# Editing a minibinder against serine acetyltransferase

A loop isoleucine sits among other nonpolar residues and several charged ones on the surface of the target, a serine acetyltransferase from Bacteroidota. A 67-residue minibinder covers this site with two helices and the loop between them. All structures, and all gains, losses and ties in binding, are computed estimates rather than measurements.

Target sequence: MKNKSIIYDDLYRYTGERSFWLLLRYVFFTPGFQYVFLFRKTSNADFILSKIFWKILLRRCMLSTGIQIPEITKIDRGFRIVHFGHIVINPATIIGKNFNISHGVTLGHAEGKQAGSPIIGNNVSIQTNAVVVGSVMIGNDVLIAPNAFVNFDVPDGAIVLGNPGSIILKEKASEKYIVYKIE

Starting binder: QSLEERLDELQGQLKNAEKQVAMFAEWQAAEPPGSSTANFHGENRGLAQRRAARLRRQIREVQRRLA

Backbone model:
Amino acid sequence: MKNKSIIYDDLYRYTGERSFWLLLRYVFFTPGFQYVFLFRKTSNADFILSKIFWKILLRRCMLSTGIQIPEITKIDRGFRIVHFGHIVINPATIIGKNFNISHGVTLGHAEGKQAGSPIIGNNVSIQTNAVVVGSVMIGNDVLIAPNAFVNFDVPDGAIVLGNPGSIILKEKASEKYIVYKIE
Amino acid sequence: QSLEERLDELQGQLKNAEKQVAMFAEWQAAEPPGSSTANFHGENRGLAQRRAARLRRQIREVQRRLA
């Protein structure tokens, strides 16, 4: 079924396999994947009682890990939380496939001319403590380095360094960090 | 916030929404037709188009008040 397929795509990003036994292991012993699993189950629940059940578990996981990614956030398949810890994603954020995110990251809302939340392409890796704010477009194959501050559009194939952020064009900039990539 | 400032903000937001429509169209075209990722980008293209339409209406309203 589709929700099982997307969860196994997310698992593949951690393990390189779509095994039920690995699913069980990672759900119970890997807090980053546990969050992703509960996020998907809550997002995809159609029946109100099952949605309430999954939402309660997601909230418990949120409180224990510091991960704050609302289930309504549009995140395509292959979602990997690399290192768990406090993470904040505004629910209006849109994220493509093969996404990596680590602890300390904020994807936030802004007001003014760039009012809104980030739109992020495929194969993006956002490293620890980086901040992306506003209705900015982050292209495909982008690496946002630790502690980088991004309130501007980033083209495909780039590294963003520093605060304020600076763009370095590099084809397949995230390739080394996005393992078990889904095609 | 003055009407001129509001108009400037809305025009910036419309420019961003129009860029998003173009970007989602490009990202959709780069995926196999009918794939889940192509559908994901197509749905988000539609949302950006609706947002752009809303912003155009808001801009016309503010321009009318300034006239």

That isoleucine is target Ile119, which initially lies against binder Gln20, Phe24 and Trp27. Edits always refer to the binder. Each variant is built from and compared with the current lead, the best design so far.

## N16Y

Binder Asn16, in helix 1, only grazes target Lys113, Gln114 and Ser135. Relative to the current lead, N16Y is likely to be highly detrimental to binding. No reliable bound arrangement emerges, so contacts cannot explain the loss, although the bulky ring may fit poorly.

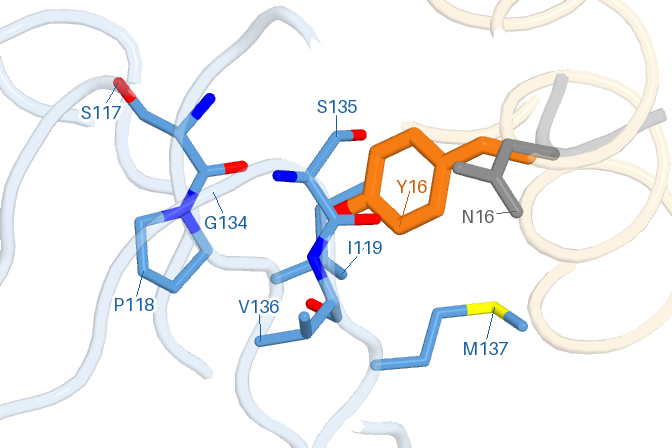
N16Y is overlaid on the earlier pose, with the old side chain gray, the new one orange and target residues, including Ile119, Ser135 and Met137, blue. In every panel, a dashed line is a polar contact in that particular model; some don't hold up in repeat predictions, and the text doesn't count them.

## Q13K

Binder Gln13, in helix 1, hydrogen-bonds to the backbone of target Gly112 and Lys113 and rests against Lys113 and Ala115. The Q13K variant is predicted to perform on par with the current lead and is not kept. The lysine finds no lasting partner, and binder Glu9, Gln20 and Asn44 also lose contacts. Why these losses cost so little is unclear.

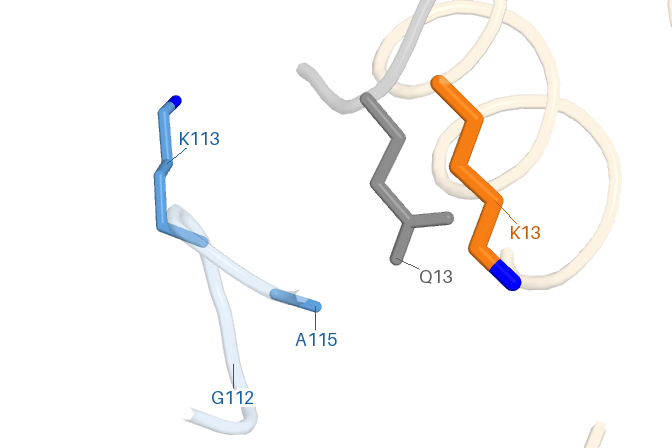
Q13K is shown with target Gly112, Lys113 and Ala115.

## N16R

Arginine replaces binder Asn16, which skims target Lys113, Gln114 and Ser135. As far as predicted binding goes, N16R is beneficial, and the variant becomes the current lead. Arg16 lies against target Gln114, hydrogen-bonds to the backbone and side chain of Ser135, and forms a salt bridge with Asp153. Its reach and charged tip probably outweigh contacts lost at binder Gln20, Trp27 and Asn44. Binder Met23 also comes to rest on target Ile119.

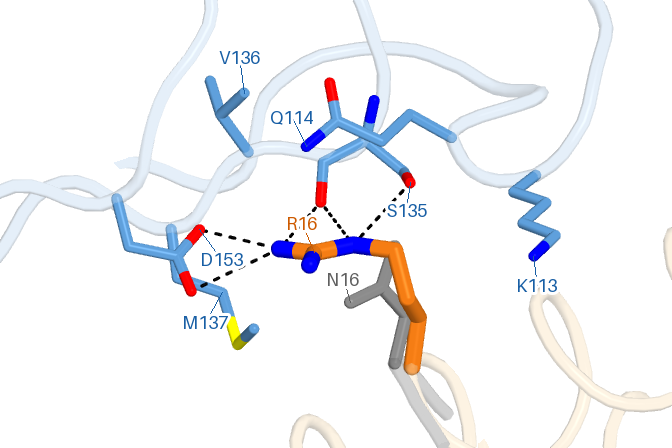
N16R is shown near target Gln114, Ser135 and Asp153.

## T37S/L47Q

In helix 2, binder Thr37 hydrogen-bonds to target Asp76, and binder Leu47 leans on target Lys74. With T37S/L47Q, the binder is expected to bind more tightly, and both edits are carried forward. Ser37 keeps the Asp76 bond and sits against target Lys97, while Gln47 and binder Asn44 both hydrogen-bond to Lys74. An amide may suit that lysine's charged end better than leucine does, but neither edit can be credited alone.

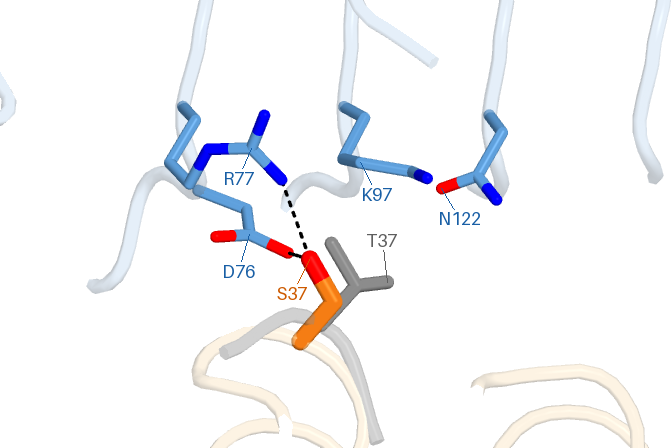
T37S is shown with target Asp76, Arg77, Lys97 and Asn122.

## N44A

Binder Asn44, in helix 2, hydrogen-bonds to target Lys74 and contacts Ile94. N44A is likely neutral for binding, leaving the current lead unchanged. Alanine still touches Ile94, but neither it nor binder Gln47 bonds to Lys74. These hydrogen bonds apparently add little, perhaps because water can replace them.

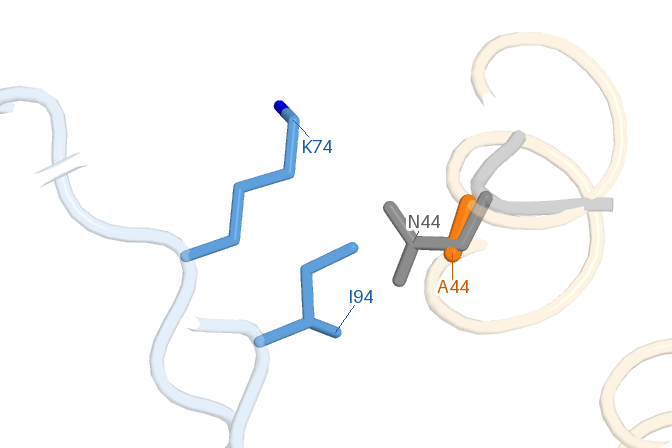
N44A is shown beside target Lys74 and Ile94.

## H41Y

Binder His41, in helix 2, makes only glancing contact with target Asn122. The H41Y variant is computed to perform worse than the current lead and is dropped. Tyrosine gains a hydrogen bond to Asn122, so the contacts do not account for the decline.

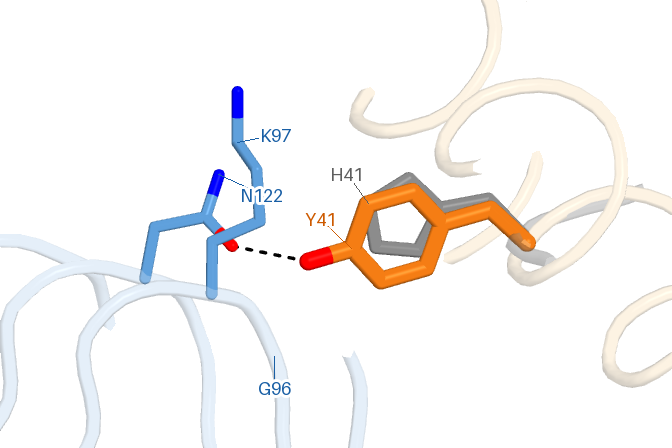
H41Y is shown with target Gly96, Lys97 and Asn122.

## K19L

Binder Lys19, in helix 1, lies along target Met137 and forms a salt bridge with Asp153. For modelled binding, K19L is detrimental, so lysine stays. Leucine preserves the Met137 contact but cannot pair with the aspartate, which probably explains the loss.

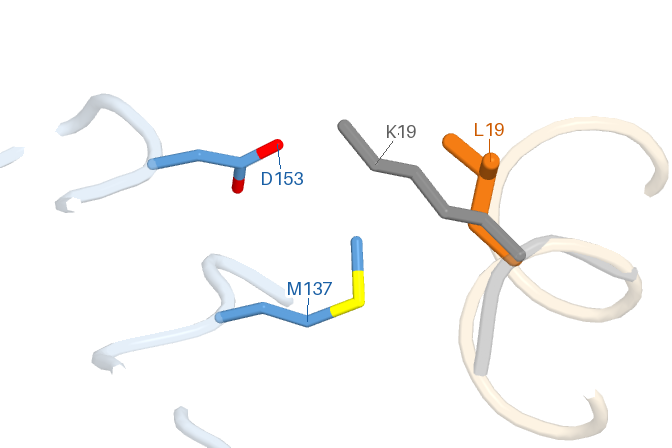
K19L is shown beside target Met137 and Asp153.

## D8E/E31D

Binder Asp8, in helix 1, forms a salt bridge with target Lys113. Glu31, in the binder's loop, forms another with target Lys97 and hydrogen-bonds to Asn122. With D8E/E31D, the binder is expected to bind far less tightly, and neither edit is kept. Glu8 retains its bridge, whereas Asp31 scarcely reaches Lys97 and loses Asn122. The shorter loop side chain is a plausible cause, though the edits are not tested separately.

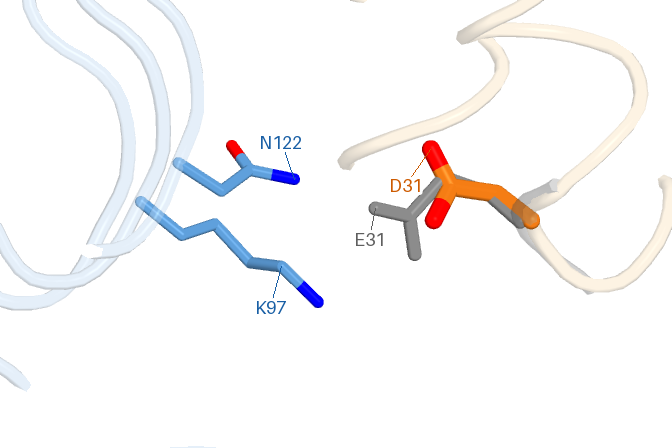
E31D is shown with target Lys97 and Asn122.

## S37R/F40H

In helix 2, binder Ser37 bonds to target Asp76 and touches Lys97, while binder Phe40 nestles against target Lys74, Ile75, Asp76, Ile94 and Ile95. For the S37R/F40H variant, predicted affinity holds steady, and the current lead stands.

The binder, however, adopts a different pose. His40 has no stable contact, and Arg37 touches target Ile6, hydrogen-bonds to the target's Asn44 and approaches the like charge of target Arg77. Because the tie involves another arrangement, it does not show that Phe40 is dispensable in the original one.

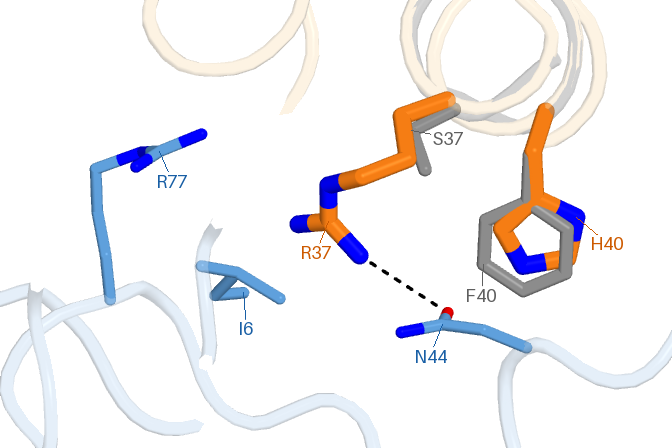
S37R/F40H is shown near target Ile6, Asn44 and Arg77, with the old binder overlaid on the new pose.

## R16N

This edit restores the starting residue in place of binder Arg16, which engages target Gln114, Ser135 and Asp153. Relative to the current lead, R16N is likely detrimental to binding, so arginine remains. Asparagine merely brushes Ser135, although binder Gln20 regains its hydrogen bond there. The reversal supports the inference that length and positive charge matter at this position.

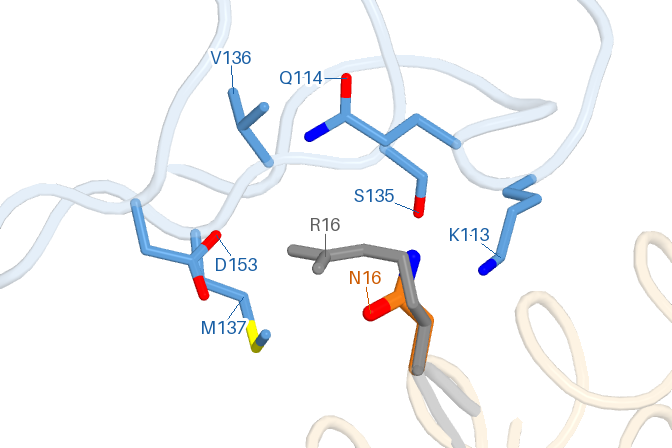
R16N is shown near target Gln114, Ser135 and Asp153.

## E9A

Binder Glu9, in helix 1, sits against target Gly112. The E9A variant is predicted to fare worse than the current lead and is set aside. Alanine leaves only a faint contact with target Lys113. It may be too short to cover this loop, and it removes a negative charge near the lysine.

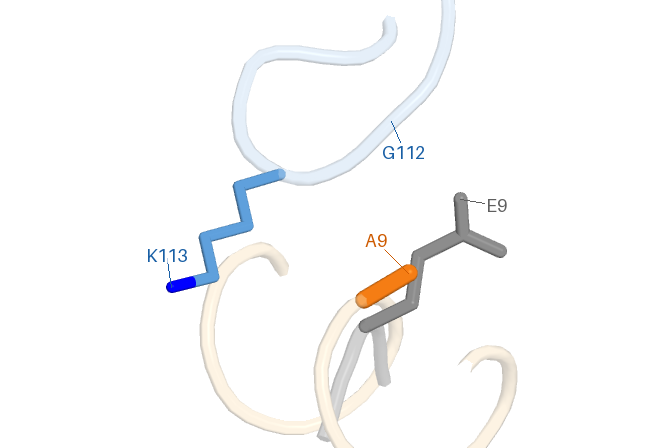
E9A is shown beside target Gly112 and Lys113.

## K19M

Methionine replaces binder Lys19, the partner of target Met137 and Asp153. In terms of computed binding, K19M is detrimental and is not adopted. Like leucine, methionine keeps the Met137 contact and forfeits the salt bridge. Since it resembles lysine in shape and flexibility, the missing charge is the likelier cause.

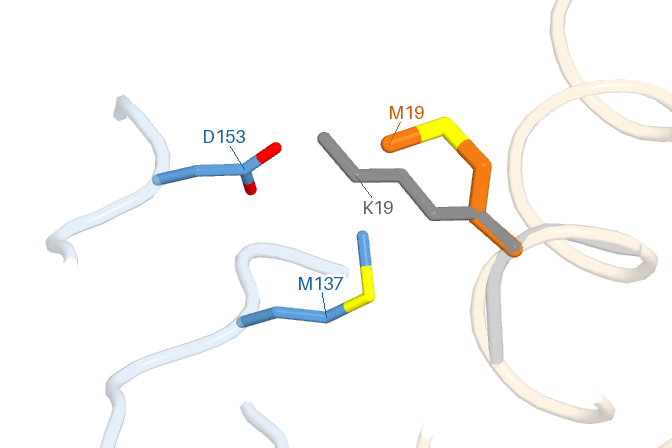
K19M is shown with target Met137 and Asp153.

## G12A

Binder Gly12, in helix 1, hardly meets target Lys113. With G12A, the binder is expected to bind more tightly, and this variant becomes the current lead. The added methyl group rests on Lys113, plausibly filling a small gap. Alanine also favors helices more than glycine does and may steady this segment.

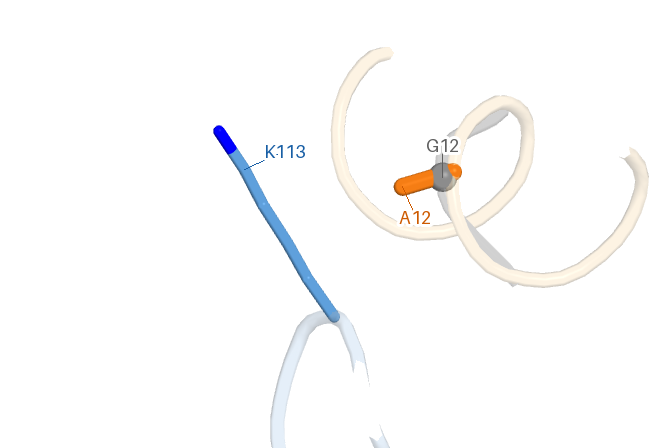
G12A is shown beside target Lys113.

## F24K

Binder Phe24, in helix 1, presses against target Ile94 and Ile119. For the F24K variant, predicted affinity declines sharply, and phenylalanine is retained. Lysine only grazes the isoleucines, and binder Met23 also loses Ile119. Trading an aromatic ring for a charge probably disrupts this nonpolar patch, and a new hydrogen bond from binder Arg51 to the backbone of target Ala115 does not compensate.

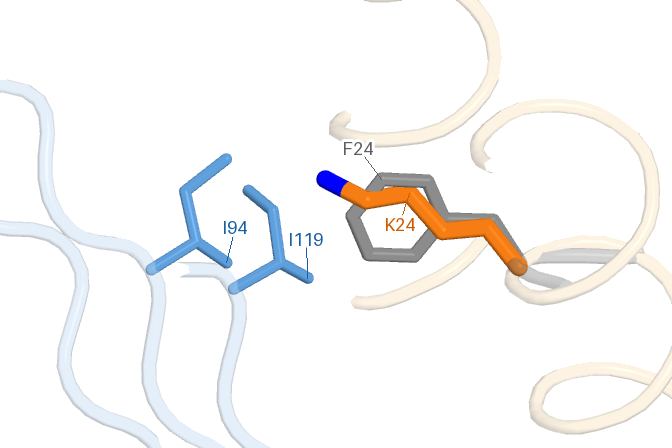
F24K is shown with target Ile94 and Ile119.

## N44A in the Ala12 background

Binder Asn44 still bonds to target Lys74 and touches Ile94 when alanine again replaces it. N44A is likely neutral relative to the current lead and is not carried forward. As before, the Ile94 contact survives while binder positions 44 and 47 lose their bonds to Lys74. Binder Gln20 gains a bond to the backbone of target Ser135. The repeated tie suggests that the Lys74 bonds are optional.

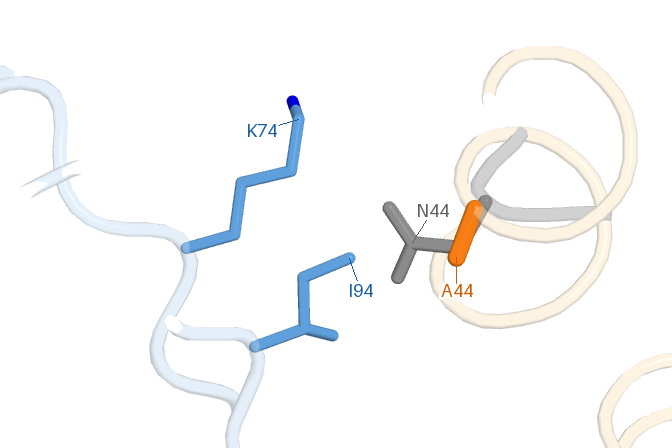
N44A is shown with target Lys74 and Ile94.

## A48L

Binder Ala48, in helix 2, has no consistent contact with the target. The A48L variant is modelled to perform about as well as the current lead, which stays in place. Leucine just reaches target Ile119, probably too lightly to matter, and binder Gln20 gains a bond to the backbone of target Ser135.

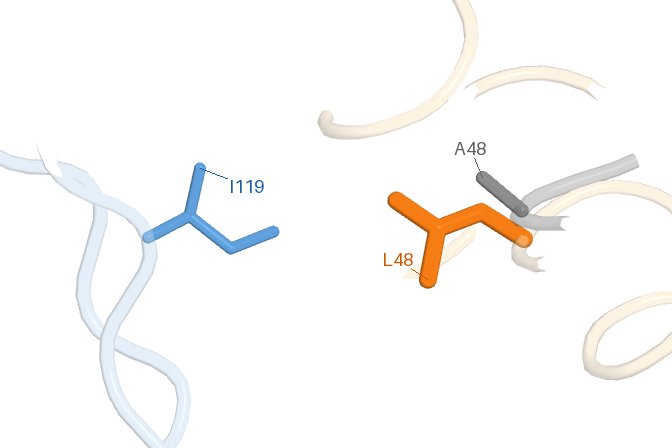
A48L is shown near target Ile119.

## E9F

In the current lead, binder Glu9 lies against both target Gly112 and Lys113. As far as predicted binding goes, E9F is detrimental and is discarded. Phenylalanine only skims target Gly112 and Ala115. Binder Asp8 and Ala12 lose their hold on Lys113, and binder Gln13 loses its bond to Gly112. Since alanine and phenylalanine both fall short, glutamate's charge or shape probably matters more than bulk.

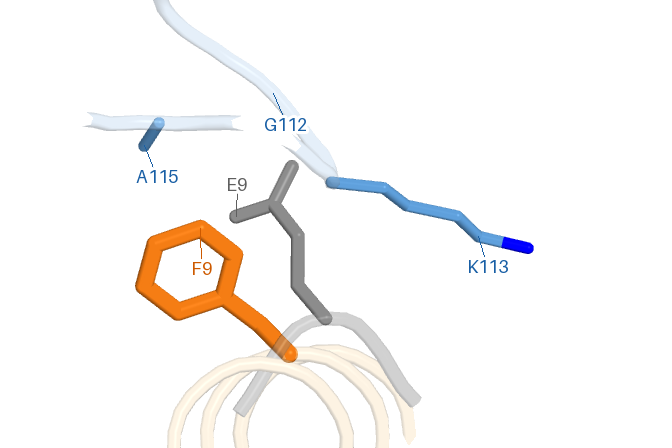
E9F is shown with target Gly112, Lys113 and Ala115.

## The final design

The best design overall carries G12A/N16R/T37S/L47Q. It is predicted to bind far better than the starting binder, through a confidently modelled interface.

Final binder: QSLEERLDELQAQLKRAEKQVAMFAEWQAAEPPGSSSANFHGENRGQAQRRAARLRRQIREVQRRLA

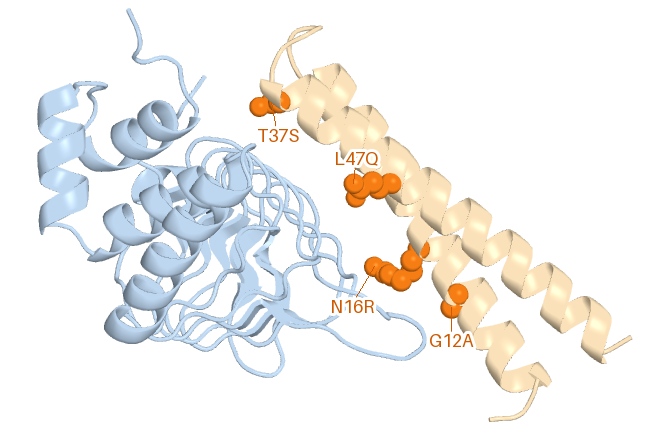
The whole final complex is shown with the target pale blue, the binder pale orange and side chains that differ from the start as orange spheres.

## What this target wants from a binder

The predictions favor a nonpolar center over target Ile94, Ile119 and Met137. Binder Phe24 has the clearest support, while Met23, Trp27 and Phe40 add broad packing but are never edited alone.

Around that center, they favor complementary charges with enough reach: binder Arg16 and Lys19 at target Asp153, Asp8 and Glu9 near target Lys113, and probably Glu31 at target Lys97. Alanine is preferred to glycine at binder position 12. Binder Ser37 and Gln47 help as a pair, whereas positions 44 and 48 tolerate the replacements tried.

The predictions argue against lysine at binder position 24, tyrosine at 16 or 41, nonpolar replacements at 9 or 19, and the combined D8E/E31D edits. An extra hydrogen bond alone is no reliable sign of better predicted binding.